# An antibody Fv against a thioredoxin-like protein

The starting design is an antibody Fv modelled against a thioredoxin-like fold domain-containing protein from Chloroflexota, possibly just one domain of that protein. All structures and outcomes here are computed, so read every effect on binding as a prediction rather than a measurement.

Target: MIDLKILGYQSAQRYAVRQTVVAAERVFKNEHPDLKIVITELKDWVKIEQYTPVLSAPSLVVNEKLVCVGRFPSRDEVLGWLRSAVID

Starting design: VH: EVQLLESGGGLVQPGGSLRLSCAVSGITSNYGDMNWVRQAPGKGLEWIGIIDHEGIKQYATWAKGRFTISRDNSKNTVYLQMNSLRAEDTAVYYCARGDDDDGLADDLDLWGQGTLVTVSS VL: DIQMTQSPSSVSASVGDRVTITCQSSPSVLGDDLSWYQQKPGKAPKLLIYEADKLQSGVPSRFSGSGSGTDFTLTISSLQPEDFATYYCGGEFLEGDFLTFGGGTKVEIK

Folding the sequences together gives this model.
Amino acid sequence: MIDLKILGYQSAQRYAVRQTVVAAERVFKNEHPDLKIVITELKDWVKIEQYTPVLSAPSLVVNEKLVCVGRFPSRDEVLGWLRSAVID
Amino acid sequence: EVQLLESGGGLVQPGGSLRLSCAVSGITSNYGDMNWVRQAPGKGLEWIGIIDHEGIKQYATWAKGRFTISRDNSKNTVYLQMNSLRAEDTAVYYCARGDDDDGLADDLDLWGQGTLVTVSS
Amino acid sequence: DIQMTQSPSSVSASVGDRVTITCQSSPSVLGDDLSWYQQKPGKAPKLLIYEADKLQSGVPSRFSGSGSGTDFTLTISSLQPEDFATYYCGGEFLEGDFLTFGGGTKVEIK
Repeated sequence: MIDLKILGYQSAQRYAVRQTVVAAERVFKNEHPDLKIVITELKDWVKIEQYTPVLSAPSLVVNEKLVCVGRFPSRDEVLGWLRSAVID
Repeated sequence: EVQLLESGGGLVQPGGSLRLSCAVSGITSNYGDMNWVRQAPGKGLEWIGIIDHEGIKQYATWAKGRFTISRDNSKNTVYLQMNSLRAEDTAVYYCARGDDDDGLADDLDLWGQGTLVTVSS
Repeated sequence: DIQMTQSPSSVSASVGDRVTITCQSSPSVLGDDLSWYQQKPGKAPKLLIYEADKLQSGVPSRFSGSGSGTDFTLTISSLQPEDFATYYCGGEFLEGDFLTFGGGTKVEIK
């Protein structure tokens, strides 16, 4: 089981990251069809601040590990972080 | 107090183009994502697209290719460019802002009054 | 594809009645990202409920929201004359368009 959280204040930015995450998930599920990924969003300051003080752009948390801070990830980056979560 | 006012609606022929404006008034340096939503006469609400303060934009699948959202922050104005208009695009067009305080809502907490676009011969 | 089904499509009610409106989605909404809007004829929609059960500032406490996943409810505990309107749910989903609205529920005076 992998838990992925998209952190961001702006809906358009979270939506863009969401599309990237879903694209990476589709590739990842071909490799690990029995692994469940739970994708959620955090959008309020109190919840985001628990992971990062960076407020200006989206961040990504995988299994409680902050993997991407204050920038938009690529599909290949997200896929790499998902693959790393299987090994850990 | 922040207010939204749409303008630019009117009568246009099929195949024509029209640009709608959404003027944002009020004193604020903090603003949320801006959305366009339409409502055909007697029908429900239909999301068109969203744009943030940095210009990141996304569209409903049906709107891609014909509709373009843009933003001029120096004028506090968001635009909807509509091309290749059809009779089914006849609707009241609203701009709407999501709540920009603390990221508490993904919803549309502030709406303009709408502007009517009629596509007819 | 995303479907948002509101029930009933209309309801006739009297002042003081308890009114319940449902919204059923396929697939599940993302987290609790479902909102309820009120629209009166000739007016823009007005946000009532956000995040499924949170009351927007300035909205009377007779309005409440509940539900999760695929099944959501808007309740008006004691209908007032100013509540005769059309109500829409709107949701976010993991895939697809950012926002999808339900077809609306018209609340009419009996």

Numbering runs sequentially along each chain, not by an antibody scheme. Binder residues carry a VH or VL label, and unlabelled residues are the target's.

The Fv sits on a helix and the neighbouring strand and loops. At the start of the helix, VH D33 hydrogen-bonds to the backbone of S11 and A12, while CDR-H2 meets Q10, A12, Q13, Y15 and F72. CDR-L3 follows the helix from Y15 to R26. Salt bridges join VH D106 to R14 and K43, VL D33 to K43, VL E92 to R18, and VL E95 to R26.

Each round mutates the template, meaning the best design so far, and is judged against it.

## Round 1: VH Y31F/G32D/D33M

Problem: How does predicted binding shift, if at all, with these CDR-H1 mutations?

Solution: It shifts sharply downward, with no reliable pose. VH Y31 and G32 have no steady target contact in the template, but VH D33 bonds to the backbone of S11 and A12. Methionine cannot replace that carboxylate, a plausible cause, though the mutations are not tested separately.

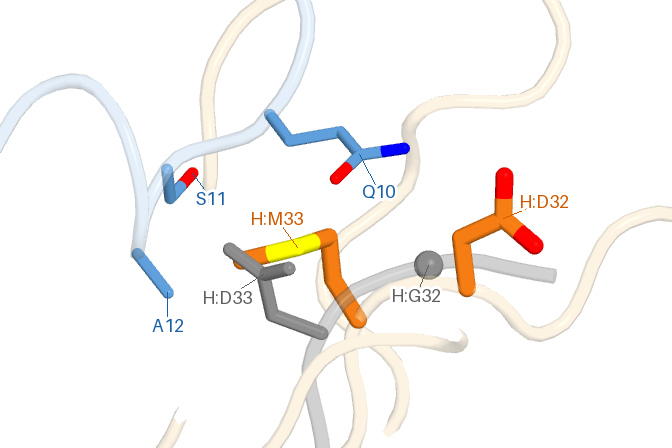
VH D33M and G32D near Q10, S11 and A12, with old side chains gray, new ones orange and target residues blue, as in all the close-ups. Throughout, dashed lines are the polar contacts of just the one model drawn; the text counts only contacts that most of the models share.

## Round 2: VH G32Y and VL L30M/D97L

Problem: What do these mutations do to modelled binding?

Solution: They impair it severely, leaving the pose uncertain. In the template, VL L30 rests against R18 and E41, VL D97 only grazes Y15, and VH G32 makes no lasting contact. Methionine is a mild substitute for leucine, and these contacts do not explain so large a loss.

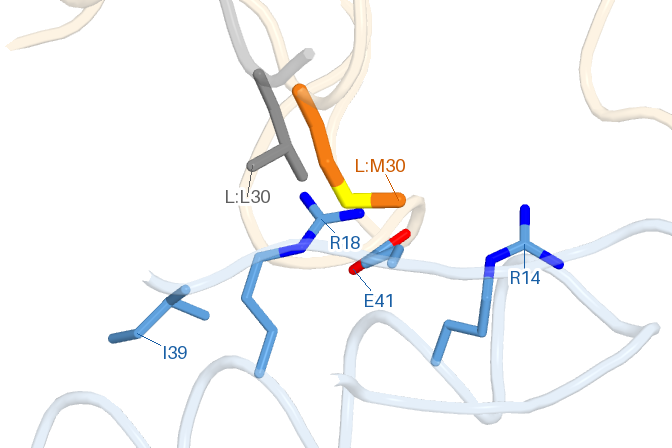
VL L30M, laid onto the template's pose, near R14, R18, I39 and E41.

## Round 3: VH I56R/D106E and VL G96L

Problem: Would this combination be predicted to mature affinity?

Solution: No, predicted affinity erodes badly, and no dependable pose emerges. Arginine replaces VH I56, which lies against F72. Glutamate keeps the charge of VH D106 but lengthens its reach toward R14 and K43. Leucine restricts VL G96, whose backbone bonds to Y15. Any of these could disturb the fit.

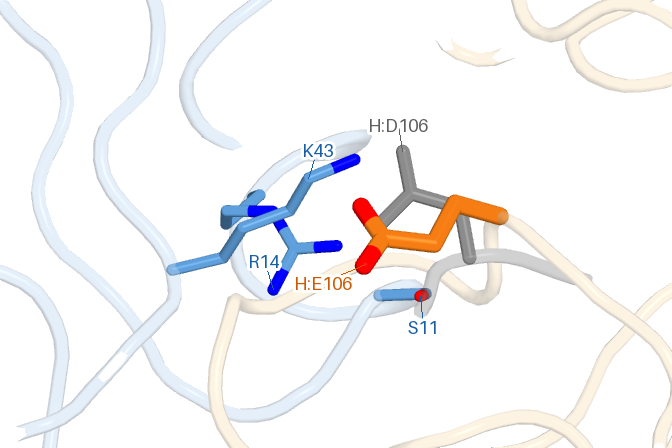
VH D106E, laid onto the template's pose, near S11, R14 and K43.

## Round 4: VH G103A and VL L30R/G96F

Problem: If these mutations were made, would binding be expected to suffer?

Solution: Yes, the prediction is far worse, and the Fv has no convincing placement. VH G103 only brushes Y9 and K43 in the template. Arginine at VL 30 could pair with E41 but might repel R18, and phenylalanine at VL 96 may crowd the loop beside Y15.

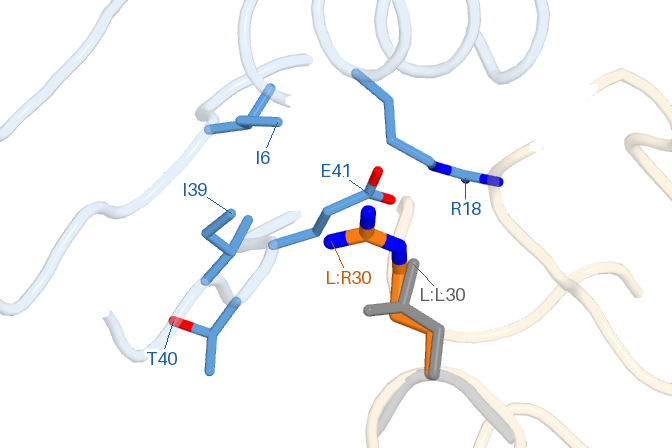
VL L30R, laid onto the template's pose, near R18, I39 and E41.

## Round 5: VH H53I and VL L30K/L94A

Problem: Can this variant out-bind the template in the model?

Solution: No, it falls far short and lacks a trustworthy pose. Isoleucine removes the polar ring that VH H53 sets against Q10, and lysine at VL 30 could bring positive charge near R18. Alanine removes most of the side chain with which VL L94 covers R18, V22 and I39. The individual costs are unknown.

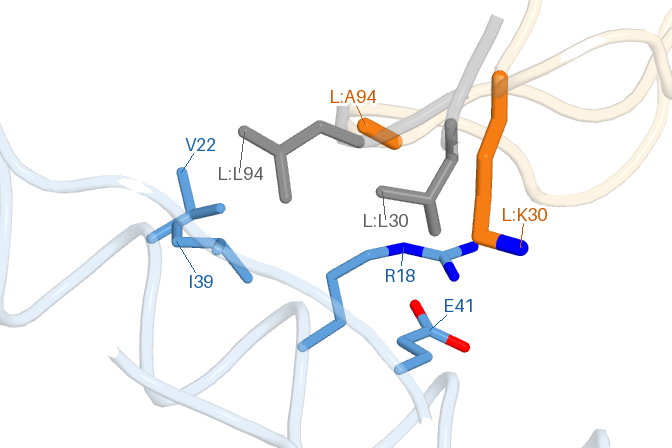
VL L30K and L94A near R18, V22, I39 and E41.

## Round 6: VH L104Y and VL D33L/E95S

Problem: Which way, if any, does predicted binding move with this variant?

Solution: It moves steeply downward, and the pose is unresolved. VH L104 has only a glancing contact with D44, but VL D33 and E95 form salt bridges with K43 and R26. Removing both acids plausibly outweighs any relief of the repulsion between VL D33 and E41.

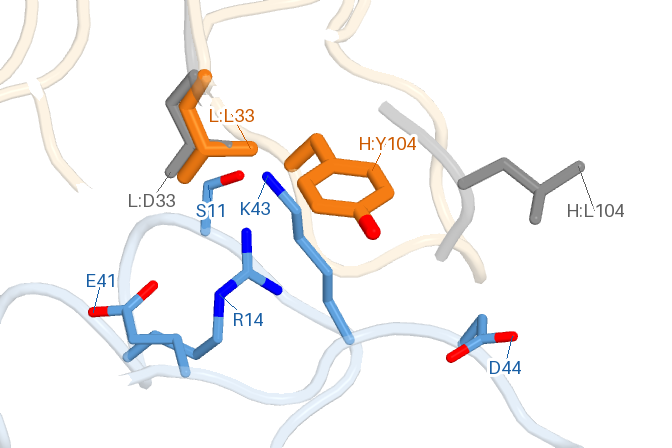
VH L104Y and VL D33L, laid onto the template's pose, near R14, E41, K43 and D44.

## Round 7: VH D33E/I56T/A105G

Problem: What effect do these mutations have on computed binding?

Solution: They enhance it, and this variant becomes the template. The longer VH E33 keeps the bonds to the backbone of S11 and A12, adds a hydrogen bond to S11, and packs against Q10 and S11. VH T56 trades F72 for A12 and Q13. VH 105, previously without steady contact, now makes a backbone hydrogen bond to S11. A closer fit around the start of the helix may explain the gain, which belongs to the set as a whole.

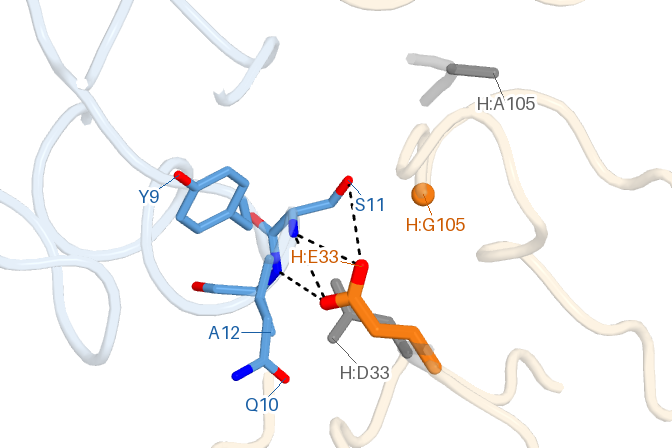
VH D33E and A105G near Y9, Q10, S11 and A12.

## Round 8: VL L94E

Problem: Would VL L94E count as affinity-maturing in the model?

Solution: No, modelled affinity erodes greatly. Leucine packs against R18, V22 and I39, whereas glutamate makes a backbone hydrogen bond to R18 and sits near the like-charged E25. Elsewhere, VH D106 loses its bridge to K43 and VL L30 its packing on R18. This lone mutation suggests that the patch needs a hydrophobic partner.

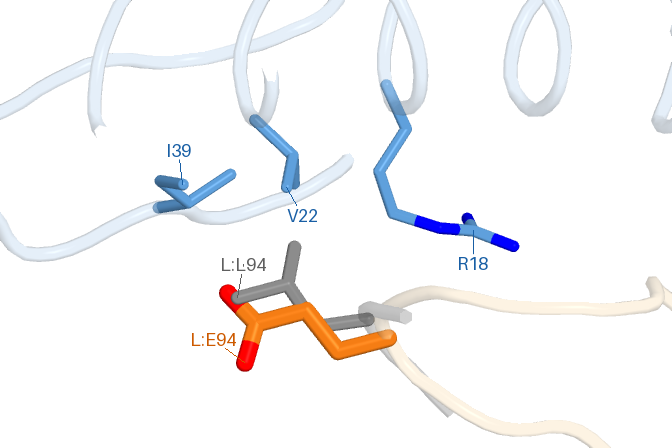
VL L94E near R18, V22 and I39.

## Round 9: VH I50V/L104I and VL E92Y

Problem: Would predicted binding suffer with these mutations?

Solution: Yes, it would suffer heavily, with no credible pose. Valine shortens VH I50, which touches A12, and isoleucine reshapes VH L104, which skims K43. Tyrosine removes the charge that pairs VL E92 with R18. That looks the most drastic change, but it is not isolated.

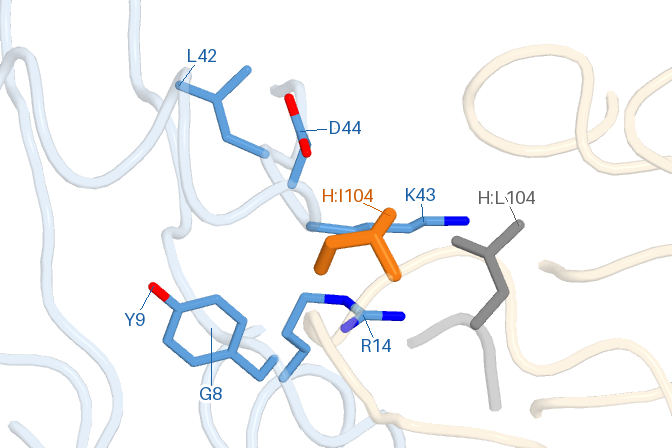
VH L104I, laid onto the template's pose, near Y9, R14, K43 and D44.

## Round 10: VL L30Y

Problem: Is VL L30Y predicted to out-bind the template?

Solution: No, it roughly ties and is not kept. Tyrosine preserves the packing against R18 and E41 and adds a hydrogen bond to E41. VL L94 gains backbone bonds to R18 and Q19 but leaves I39, VH I50 leaves A12, and VH D106 loses its bridge to K43. A ring evidently fits here, with gains and losses perhaps cancelling.

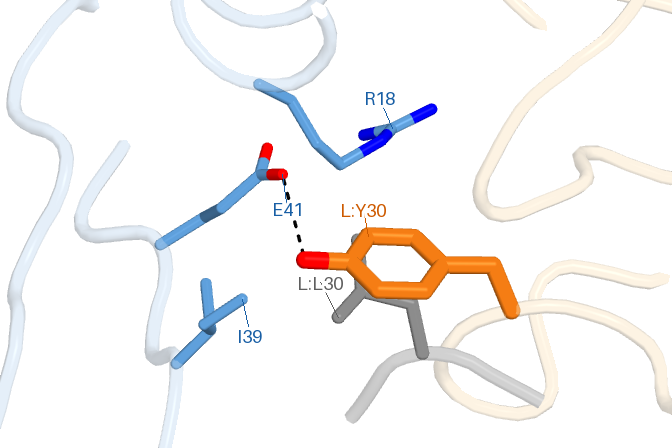
VL L30Y near R18, I39 and E41.

## Round 11: VH H53T

Problem: Does VH H53T shift modelled binding, and in which direction?

Solution: It shifts upward, giving a new template. Histidine already packs against Q10 and hydrogen-bonds to it. Threonine does both and adds a backbone hydrogen bond, so the smaller polar residue may let CDR-H2 settle closer. The gain comes even though VH E33 loses its added bond to S11 and VH D102 nears the like-charged D44.

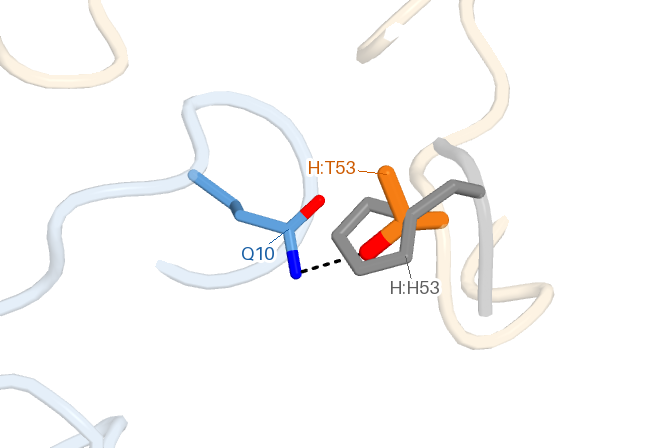
VH H53T beside Q10.

## Round 12: VL E92D

Problem: What does VL E92D do to predicted binding?

Solution: It leaves it about unchanged, and the template stays. Glutamate here bridges R18 and K43 and packs against R18. The shorter aspartate keeps the R18 bridge alone and is still near E41. Nearby contacts reshuffle, with VH I50 gaining Y15 and VL F98 trading S11 for R18 and Q19. Either acid seems adequate for pairing with R18.

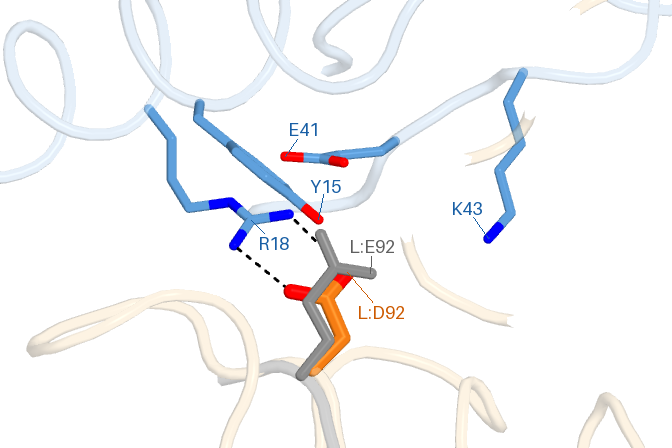
VL E92D near Y15, R18, E41 and K43.

## Round 13: VH E33D and VL D33S/G96S

Problem: Are these mutations expected to mature affinity?

Solution: No, expected affinity drops steeply, and no firm pose is found. VH 33 returns to aspartate, which supports a pose in the starting design, so that reversal seems an incomplete explanation. Serine at VL 33 removes the charge paired with K43, and serine at VL 96 may constrain the backbone that bonds to Y15.

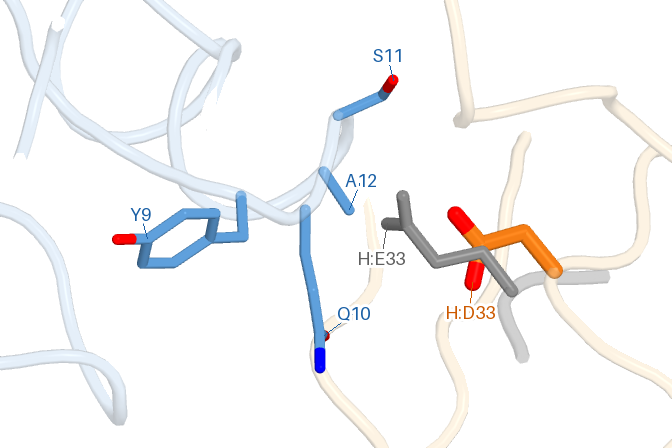
VH E33D near Y9, Q10, S11 and A12.

## Round 14: VH Q58F and VL L30F/F98T

Problem: If these mutations were made, would computed binding suffer?

Solution: No, it would actually improve, and all are carried forward in the new template. VH F58 keeps glutamine's contacts with Y15 and A16 and trades A12 for Q19. VL F30 extends leucine's packing on R18 and E41 to I39 and T40. VL T98 still touches Y15 but gives up S11 and a backbone bond to Y15, and VL G96 loses its bond to Y15 too.

Meanwhile, VH W47 and I50 gain packing against Y15, and VH D106 bonds to S11. The new rings offer broad surfaces, and the smaller VL T98 may make room around Y15, but no mutation can be credited alone.

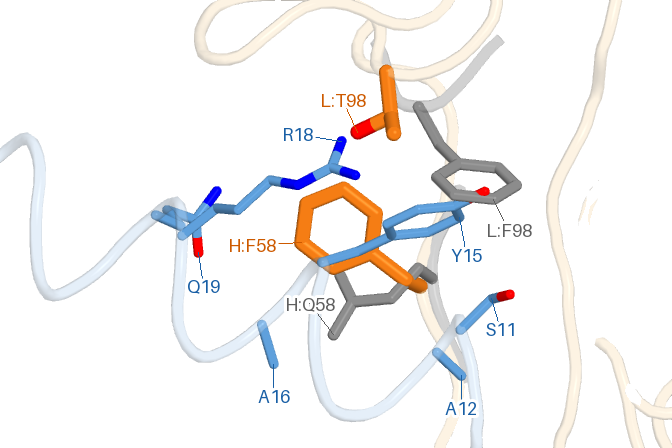
VH Q58F and VL F98T near S11, A12, Y15, A16, R18 and Q19.

## Round 15: VH T53A/E54P/F58N

Problem: Can this CDR-H2 variant beat the template's predicted binding?

Solution: No, it falls far short. VH A53 loses threonine's hydrogen bonds and hardly reaches Q10, while VH P54 loses glutamate's bond to Q13. VH N58 retains Y15 but not A16 or Q19, and framework residue VH W47 also leaves Y15. Polar contacts and packing thin out together, which probably accounts for the drop.

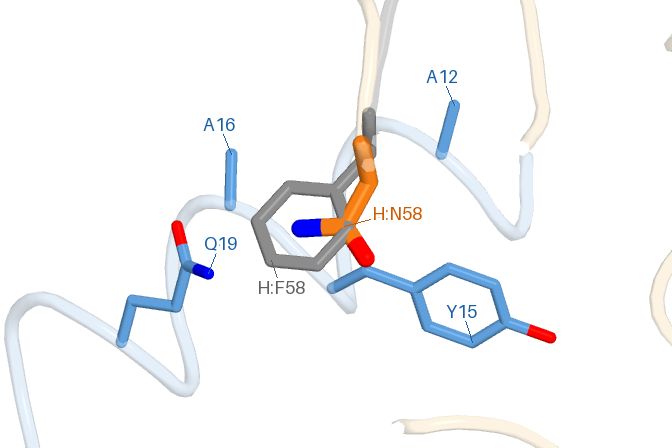
VH F58N near A12, Y15, A16 and Q19.

## Round 16: VH I50W/D52S/L104T

Problem: How, if at all, does computed binding shift with these mutations?

Solution: It shifts far downward, without a well-defined pose. Tryptophan may be too large where VH I50 meets A12 and Y15. Serine could weaken the bond from VH D52 to Q13, and threonine offers less nonpolar surface than VH L104, which now rests on Y9 and Q10. The causes cannot be separated.

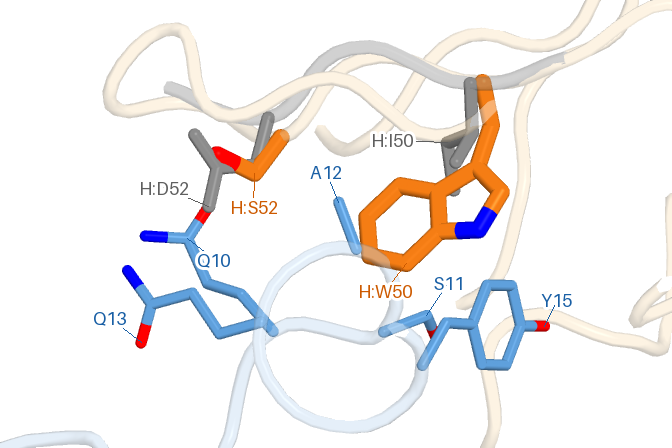
VH I50W and D52S, laid onto the template's pose, near Q10, A12, Q13 and Y15.

## Round 17: VH T53N/T56V and VL E92D

Problem: What do these mutations do to expected binding?

Solution: They leave it essentially unchanged and are not adopted. VH N53 keeps only the backbone bond to Q10, and VH V56 packs against A12 and Q13 just as threonine does. VL D92 loses glutamate's contacts with Y15 but still bridges R18. The retained contacts may be the ones that matter most.

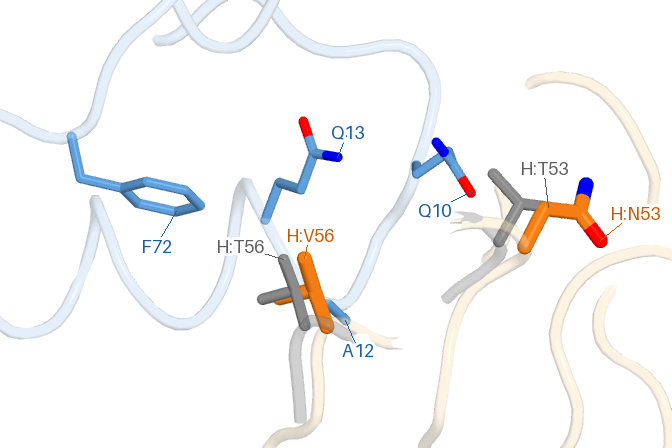
VH T56V and T53N near Q10, A12, Q13 and F72.

## What this target wants from a binder

The best design is the round 14 template, which carries VH D33E/H53T/I56T/Q58F/A105G and VL L30F/F98T. It has a confidently modelled interface and is predicted to bind far better than the start.

Final design: VH: EVQLLESGGGLVQPGGSLRLSCAVSGITSNYGEMNWVRQAPGKGLEWIGIIDTEGTKFYATWAKGRFTISRDNSKNTVYLQMNSLRAEDTAVYYCARGDDDDGLGDDLDLWGQGTLVTVSS VL: DIQMTQSPSSVSASVGDRVTITCQSSPSVFGDDLSWYQQKPGKAPKLLIYEADKLQSGVPSRFSGSGSGTDFTLTISSLQPEDFATYYCGGEFLEGDTLTFGGGTKVEIK

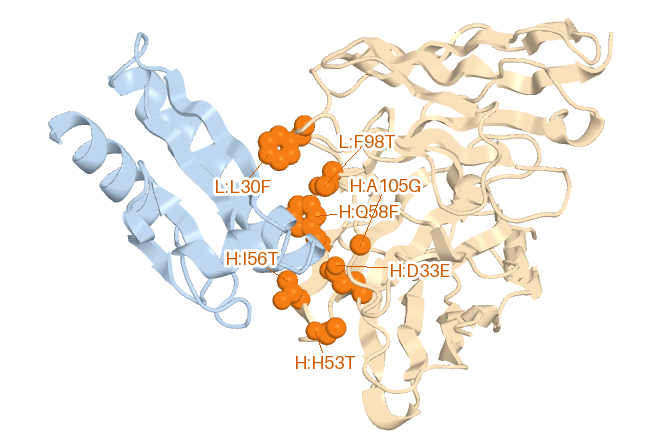
The whole final complex, with the target pale blue, the binder pale orange and side chains that differ from the start shown as orange spheres.

Around Q10 to Q13, the predictions favor close polar contacts: an acid at VH 33, a small hydrogen-bonding residue at VH 53, and VH D52 and E54 facing Q13. Threonine or valine appears to suit VH 56.

Farther along, they favor nonpolar packing. VH W47, I50 and F58 surround Y15 together with VL T98, VL F30 lies against R18 and the neighbouring strand, and VL L94 covers V22 and I39. The target's basic residues call for acids: VH D106 for R14 and K43, VL D33 for K43, either acid at VL 92 for R18, and VL E95 for R26.

The clearest thing to avoid is an acid at VL 94. Removing the salt-bridging acids, placing positive charge at VL 30 and replacing VL G96 also accompany large predicted losses, although only in combination with other mutations.